Substitutions in a nanobody directed at a RelE/ParE family toxin

The target, a type II toxin-antitoxin system RelE/ParE family toxin from Hymenobacter: MPRFALSELDGLDRLPNVRFPIYKLETNGTCEYDQWRETIKAEGTYAAELKTLDTLILMHAQMQRLSPSKYKELSGGGDIKEFEFRSRNLRIYGFKLPGGPGQQGKVIFIGGHNDKTQQKHDIARMRRTKKEYYDSQSK

The starting nanobody: QVQLVETGGGLVQPGGSLRLSCTASGFSIKKYYMTWYRQAPGKQRELVAVISGSGRRTNYTDSVRGRFTISRDNTKNMVYLQMNSLKPEDTAVYYCNVPGDNSWGQGTQVTVSS

Here is the predicted structure of the unmutated complex.
């Protein structure tokens, strides 16, 4: 069984008017989202686009309205809803932490490119990881 | 080895105060939100308080708001819960935890009784 932990999203701590936490998922001490970010930054092509996505994620935590071209909830995920942040070439995927005040939030799992085959694979991985996460929480 | 150890519980009279401590070893708490939960006999474990990595943001369950204060000292790798104006319904075993982690310590017993 993987060991999970939820680490704090960078930049959230200093942001005014945060309405709910956004976490990054760690699996056995490794954050795949952070590793993906470093790959995008090192390659360089989409580094500026990633910075724009960072701003959108922080705006979302403030409950500022984002258009469907920038943020949407995914269909087909059952009772625990999933989401994606969107830019021209990048997608960032995660799932919700449903609950009352102080227990709710959102968990970012990983990013990927806006390619239909890659998106299908990334969403399938995210859904499997979501299931493993919630199975670990109920046992 | 990653470990969280809770201390500071005890027996107090209604209206009294206690300060709980959570000592982390084997990892740095700096990048994590930290939580206190409590569990009374026969009840589900419930969230009591949460604190952000820097300590700048806190939140509490309604029944303790205004009476309990969560704090942290990242240089000592510790989290605290100051509990004031204690009531019999605060009687429980108290646990600290990292969100998402399903590995719990032994907790520390708080008993509020006259």
């Amino acid at each position: 069984m993987p060991r999970f932990a939820l680490s704090e999203l960078d930049g959230l701590d200093r942001l005014p008017n945060v309405r709910f936490p956004i976490y990054k998922l760690e699996t056995n001490g490794t954050c795949e989202y952070d590793q993906w970010r470093e790959t995008i930054k090192a390659e360089g092509t989409y580094a500026a686009e990633l910075k724009t996505l960072d701003t959108l994620i922080l705006m979302h935590a403030q409950m500022q309205r984002l258009s469907p071209s920038k943020y949407k909830e995914l269909s087909g995920g059952g009772d625990i809803k999933e989401f994606e942040f969107r830019s021209r070439n990048l997608r960032i995927y995660g799932f919700k932490l449903p609950g009352g005040p102080g227990q709710q939030g959102k968990v970012i799992f990983i990013g990927g490119h806006n390619d239909k085959t890659q998106q299908k694979h990334d969403i399938a991985r995210m859904r499997r990881t979501k299931k493993e996460y919630y199975d670990s929480q109920s046992k | 080895q990653v470990q969280l150890v809770e201390t500071g519980g005890g027996l107090v009279q209604p209206g009294g105060s206690l300060r709980l401590s959570c000592t982390a070893s084997g990892f740095s708490i700096k990048k994590y939100y930290m939580t206190w939960y409590r569990q009374a006999p026969g009840k589900q474990r419930e969230l009591v308080a949460v604190i952000s990595g820097s300590g700048r943001r806190t939140n509490y369950t309604d029944s303790v708001r205004g009476r309990f204060t969560i704090s942290r000292d990242n240089t000592k790798n510790m989290v605290y819960l100051q509990m004031n104006s204690l009531k019999p319904e605060d009687t429980a075993v108290y646990y600290c935890n990292v969100p998402g982690d399903n590995s719990w310590g032994q907790g520390t017993q708080v008993t509020v009784s006259s």

The site centers on the target strand from Phe4 to Ser7, flanked by Arg3 and Glu8. Nearby target features include the loop bearing Asp13 and Arg14, the strand residues Tyr23 and Glu26, and a helix carrying Ser136 and Gln137. Numbering is sequential along each chain and follows no antibody scheme. Below, residues belong to the nanobody unless assigned to the target. All structures and outcomes are computed, and none has been tested by experiment.

Each design is compared with the parent sequence, the best so far, and its substitutions carry forward only if it replaces that parent.

Design 1. Asp101 in CDR3 forms a salt bridge with target Arg3. What does Asp101Glu do?

Prediction: The design ranks worse. Glu101 keeps the salt bridge and also rests against target Arg3, so the contacts do not explain the decline.

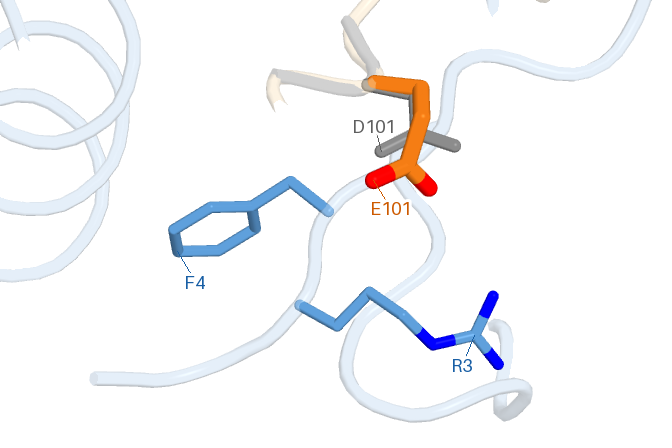
Asp101Glu beside target Arg3 and Phe4, with the old side chain gray, the new one orange and target residues blue. The close-ups each come from a single predicted structure, whose polar contacts are dashed; the description keeps to bonds found in a majority of the models.

Design 2. In CDR1, Tyr32 lies against target Leu6, Ser7 and Glu26, hydrogen bonding to the last, while Tyr33 contacts target Glu8, Pro21 and Tyr23. Ser103 in CDR3 grazes target Arg3. How does Tyr32Pro/Tyr33His/Ser103Lys fare?

Prediction: It is far inferior by the score, and the nanobody cannot be placed reliably. Proline may distort CDR1 as well as removing a ring, but the three effects cannot be separated.

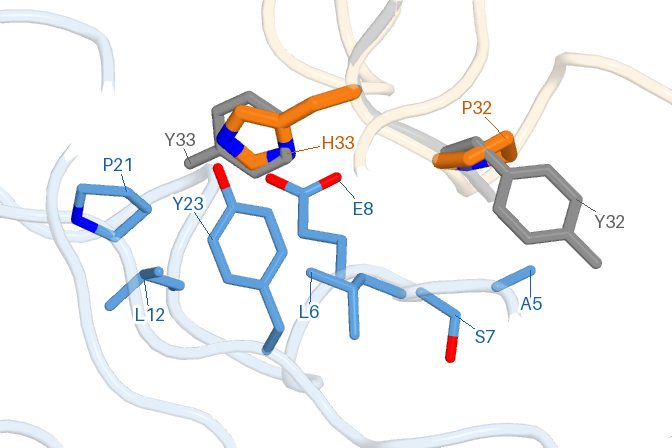
Tyr33His and Tyr32Pro laid onto the parent's pose, with target Ala5 through Glu8, Pro21 and Tyr23.

Design 3. The backbone of Gly100 in CDR3 hydrogen bonds to target Gln137. What follows from Gly100Asp?

Prediction: Predicted affinity decreases sharply, and no dependable binding arrangement emerges. There may be too little room beside the target helix for a side chain, particularly a charged one.

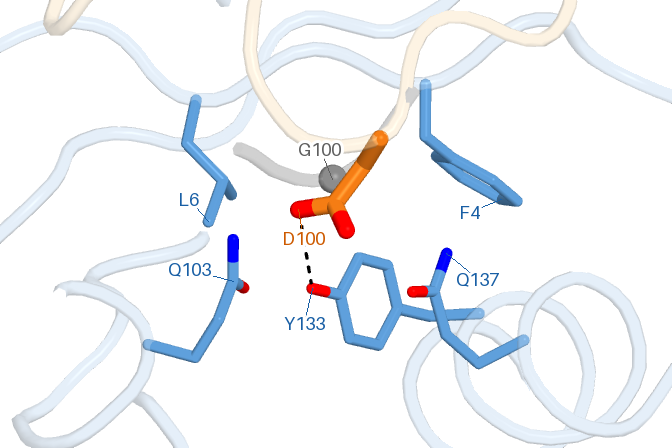
Gly100Asp with target Phe4, Leu6, Gln103, Tyr133 and Gln137.

Design 4. The ring of Tyr33 in CDR1 meets target Glu8, Pro21 and Tyr23. What is the effect of Tyr33Gly?

Prediction: The design ranks far better and becomes the parent sequence. The Gly33 backbone hydrogen bonds to target Glu8. In CDR2, Ser54 gains a backbone hydrogen bond and Arg57 a salt bridge, both with target Asp13. Arg57 gives up its bond to the target Leu12 backbone, and framework Leu47 leaves target Gly102 and Gln103. Removing the ring plausibly lets the nanobody settle into a better polar fit.

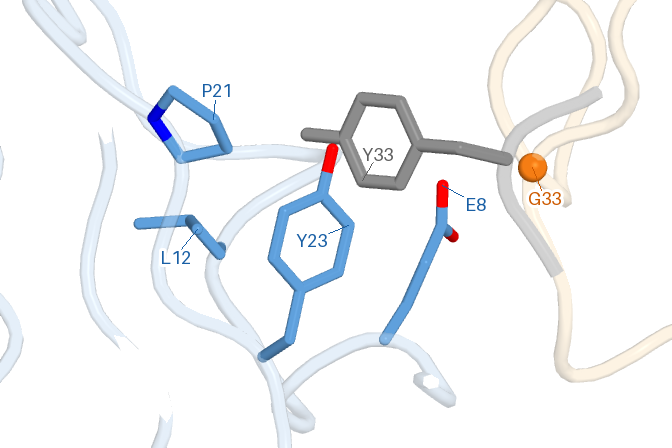
Tyr33Gly with target Glu8, Leu12, Pro21 and Tyr23.

Design 5. Lys31 in CDR1 touches target Ser7, pairs backbones with target Glu8 and forms a salt bridge with target Glu26, to which Tyr32 hydrogen bonds. Pro99 in CDR3 contacts target Leu6 and pairs with its backbone. How does Lys31Asn/Tyr32Phe/Pro99Leu compare?

Prediction: It ranks far worse. Asn31 retains only the backbone bond, and Phe32 touches target Ala5, Ser7 and Glu26 without hydrogen bonding. Leu99 holds target Leu6 and meets target Tyr23, while CDR3 gains contacts with target Pro2 through Phe4. Losing both polar links to target Glu26 may outweigh these gains, though no substitution is isolated.

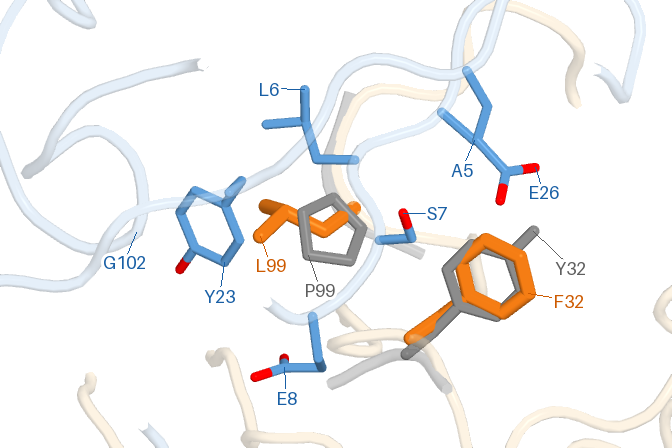
Tyr32Phe and Pro99Leu with target Ala5 through Glu8, Tyr23, Glu26 and Gly102.

Design 6. Tyr32 lays its ring on target Leu6 and Ser7 and offers its hydroxyl to target Glu26. What happens with Tyr32Ser?

Prediction: The substitution is predicted to be very harmful, leaving the nanobody's position uncertain. Serine has a hydroxyl too, but is probably too short to cover the strand and reach the carboxylate.

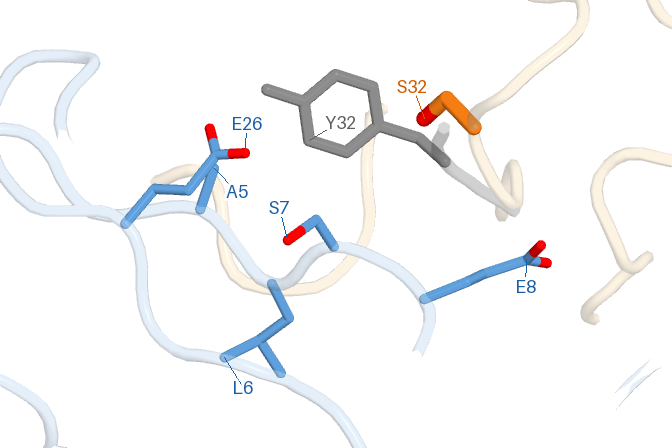
Tyr32Ser with target Ala5 through Glu8 and Glu26.

Design 7. Tyr32 bonds to target Glu26, and Gly55 in CDR2 has no lasting partner. Arg57 forms a salt bridge with target Asp13, bonds to the target backbone at Asp13 and Leu15, and touches target Val18. Where does Tyr32Phe/Gly55Tyr/Arg57Val rank?

Prediction: It comes out about level, so the parent sequence stays. Phe32 covers target Ala5 through Ser7 and Glu26, Tyr55 finds no steady partner, and Val57 simply leans on target Asp13, which also loses bonds from Ser52 and Ser54. The Val2 backbone gains a bond to target Arg3. The Tyr32 hydroxyl and the Arg57 network appear dispensable here, although gains could be masking losses.

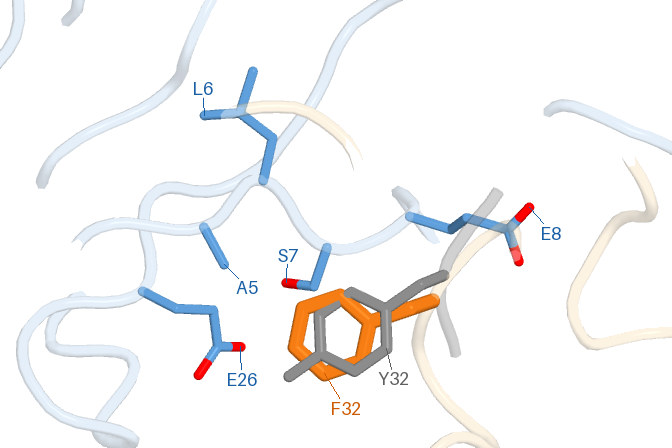
Tyr32Phe with target Ala5 through Glu8 and Glu26.

Design 8. With Gly33 in place, the Gly100 backbone still bonds to target Gln137. What does Gly100Asp do in this background?

Prediction: Again the design is far inferior by the score, with no trustworthy placement. Whatever disfavors aspartate here seems independent of the ring at position 33.

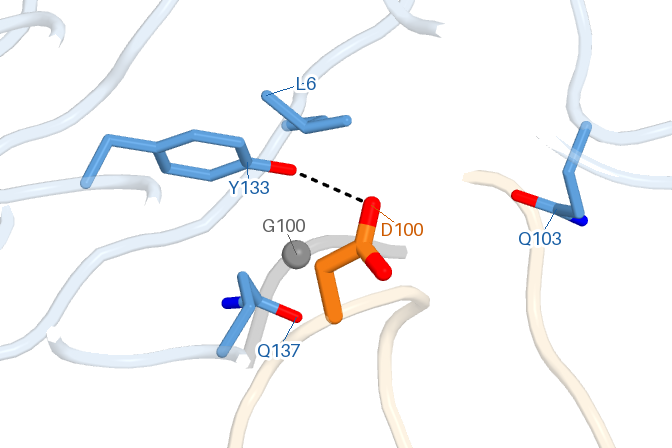
Gly100Asp with target Leu6, Gln103, Tyr133 and Gln137.

Design 9. Tyr32 spans target Leu6, Ser7 and Glu26. How does Tyr32Leu fare?

Prediction: Predicted affinity decreases greatly, and the complex cannot be modelled with confidence. Hydrophobic bulk alone seems insufficient. Together with the serine and phenylalanine results, this suggests that a flat aromatic ring fits best against the strand.

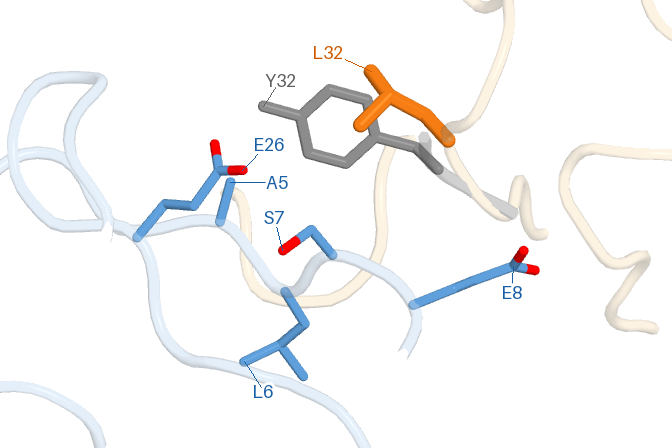
Tyr32Leu with target Ala5 through Glu8 and Glu26.

Design 10. Asp101 in CDR3 now rests against target Arg3 as well as forming their salt bridge. What comes of Asp101Gly?

Prediction: Predicted affinity increases, and Gly101 joins Gly33 in the parent sequence. Gly101 only brushes target Phe4 and Gln137, but Val98 now meets target Ala5. Asn102 contacts target Arg3 and trades a hydrogen bond to the target backbone at Ser136 for one at Pro2. A small, flexible residue may let its neighbors fit better, consistent with the longer glutamate ranking worse.

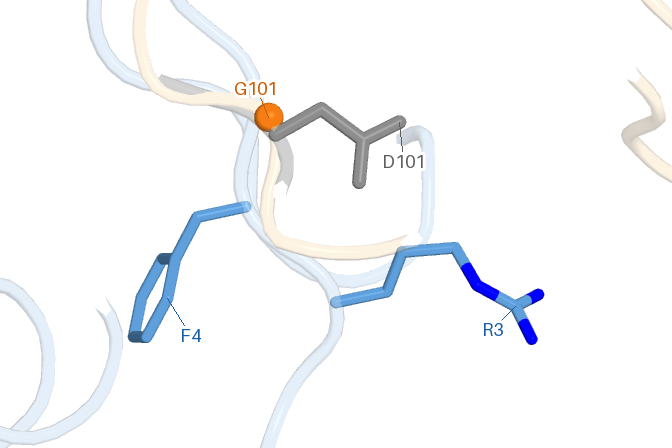
Asp101Gly with target Arg3 and Phe4.

Design 11. Lys31 and Tyr32 both engage target Ser7 and Glu26, while Arg56 in CDR2 only skims target Asp13 and Arg14. What is the result of Lys31Leu/Tyr32Phe/Arg56Met?

Prediction: It ranks far worse and yields no reliable geometry. As in design 5, both side chains lose the groups that bond to target Glu26. That is a possible shared cause, though Met56 may contribute.

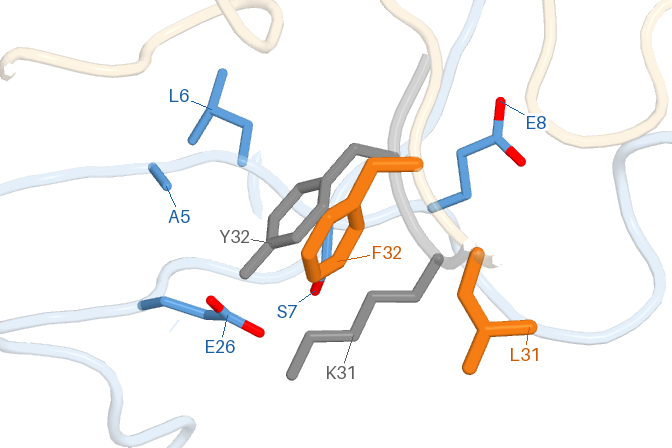
Tyr32Phe and Lys31Leu laid onto the parent's pose, with target Ala5 through Glu8 and Glu26.

Design 12. Ser54 in CDR2 hydrogen bonds to target Asp13. What does Ser54Asp change?

Prediction: The substitution is predicted to be harmful. Asp54 puts a negative charge next to target Asp13, which loses its hydrogen bond from Ser52 and its salt bridge with Arg57. Lys31 also slips off target Ser7. Repulsion between the carboxylates probably unsettles the surrounding network.

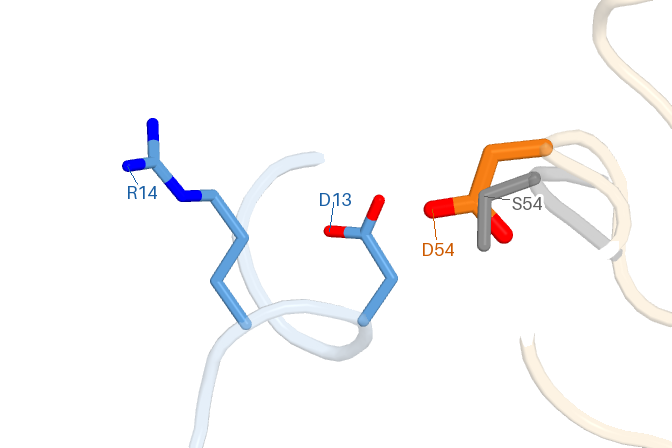
Ser54Asp with target Asp13 and Arg14.

Design 13. Gly100, now followed by a second glycine, keeps its backbone bond to target Gln137. How does Gly100Pro compare?

Prediction: This design is far inferior by the score, and its placement is unresolved. Proline adds bulk, restricts the backbone and lacks an amide hydrogen. Since aspartate also fares badly, the position likely needs glycine's small size or conformational freedom.

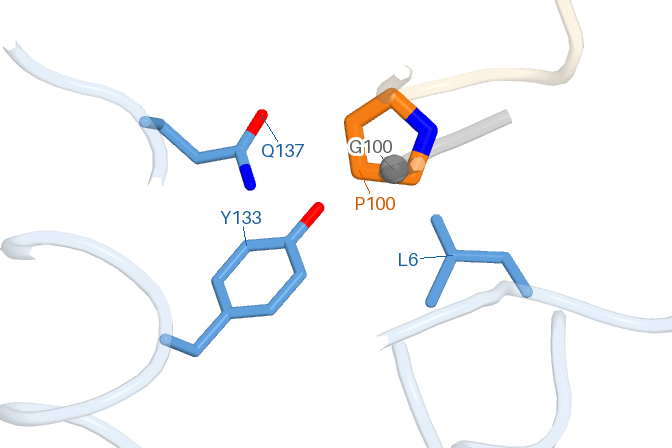
Gly100Pro with target Leu6, Tyr133 and Gln137.

Design 14. Tyr32 covers target Ala5 through Ser7 and bonds to target Glu26. In CDR2, Ser52 bonds to target Asp13 and the Gly53 backbone to target Glu8. What follows from Tyr32Asn/Ser52Thr/Gly53Pro?

Prediction: Predicted affinity decreases steeply. Asn32 only bonds to the target Leu6 backbone, Thr52 preserves the bond to target Asp13, and Pro53 touches target Glu8 without bonding. Gly33 loses its bond to target Glu8, and Lys31 its hold on target Ser7 and Glu26. The missing ring is a likely contributor, but the CDR2 substitutions may share responsibility.

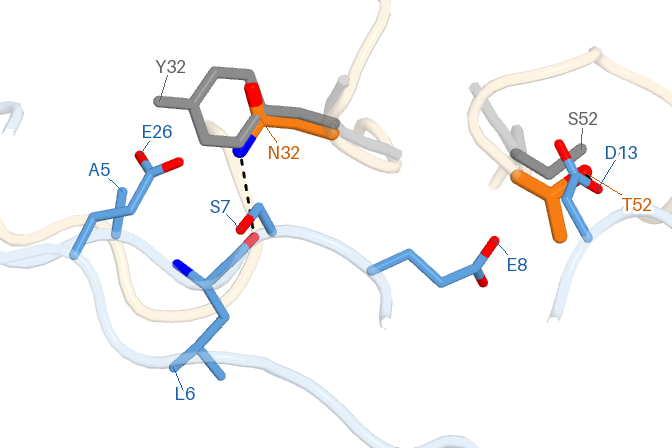
Tyr32Asn and Ser52Thr with target Ala5 through Glu8, Asp13 and Glu26.

Design 15. Lys30 in CDR1 makes no persistent contact with the target. What is the effect of Lys30Ser?

Prediction: It is predicted to be harmless but brings no clear gain, so the parent sequence keeps Lys30. Ser30 is likewise unengaged, suggesting that this position lies outside the interface.

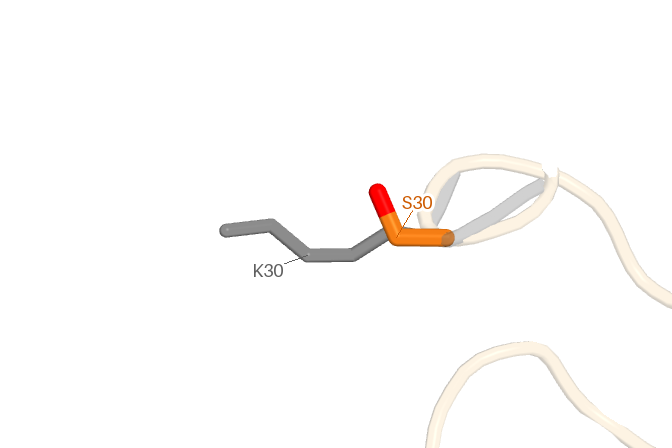
Lys30Ser, with no target residue near enough to draw.

Design 16. Lys31 engages target Ser7, Glu8 and Glu26, Arg56 grazes target Asp13 and Arg14, and Pro99 sits against target Leu6 and Tyr23. Where does Lys31Arg/Arg56Tyr/Pro99Leu rank?

Prediction: It is superior by the score and becomes the parent sequence. Arg31 keeps only the backbone pairing with target Glu8. Tyr56 lies against target Asp13 and Arg14, while Leu99 preserves proline's contacts and reaches target Gly102. Leu47 picks up target Pro101, although Tyr32 leaves target Leu6 and Gly33 loses its bond to target Glu8. Broader packing and less positive charge near target Arg14 may explain the gain, but no single substitution can be credited. Unlike design 5, which also carries Leu99, this one retains the Tyr32 bond to target Glu26.

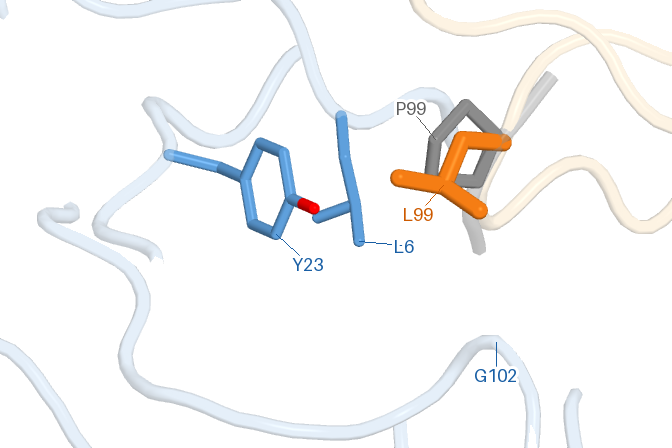
Pro99Leu with target Leu6, Tyr23 and Gly102.

Design 16 is the best overall, carries Lys31Arg/Tyr33Gly/Arg56Tyr/Pro99Leu/Asp101Gly, and ranks far better than the start, with a confidently predicted interface.

Its sequence: QVQLVETGGGLVQPGGSLRLSCTASGFSIKRYGMTWYRQAPGKQRELVAVISGSGYRTNYTDSVRGRFTISRDNTKNMVYLQMNSLKPEDTAVYYCNVLGGNSWGQGTQVTVSS

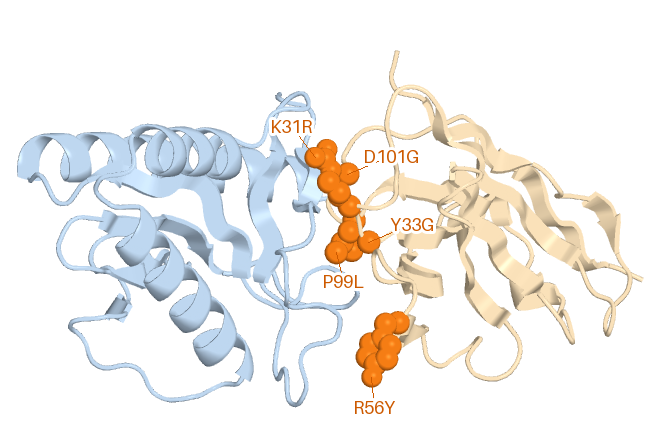
The final complex, with the target pale blue, the nanobody pale orange and side chains that differ from the start as orange spheres.

The predictions favor a binder that pairs its backbone with target Glu8 and Leu6 through positions 31 and 99, and lays an aromatic ring at position 32 against the strand. Tyrosine is the safest choice there because it also bonds to target Glu26. Either that bond or the Lys31 salt bridge can go in some combinations, but every design lacking both ranks far worse.

Glycine is favored at positions 33, 100 and 101, apparently because room and flexibility matter more there than side-chain contacts. Around target Asp13, the best design uses small hydrogen bond donors at 52 and 54 and arginine at 57, though the arginine is replaceable in one combination. Tyrosine at 56 and leucine at 99 are favored as a set with Arg31. The predictions argue against nonaromatic residues at 32, aspartate or proline at 100, glutamate at 101, and a negative charge at 54 facing target Asp13.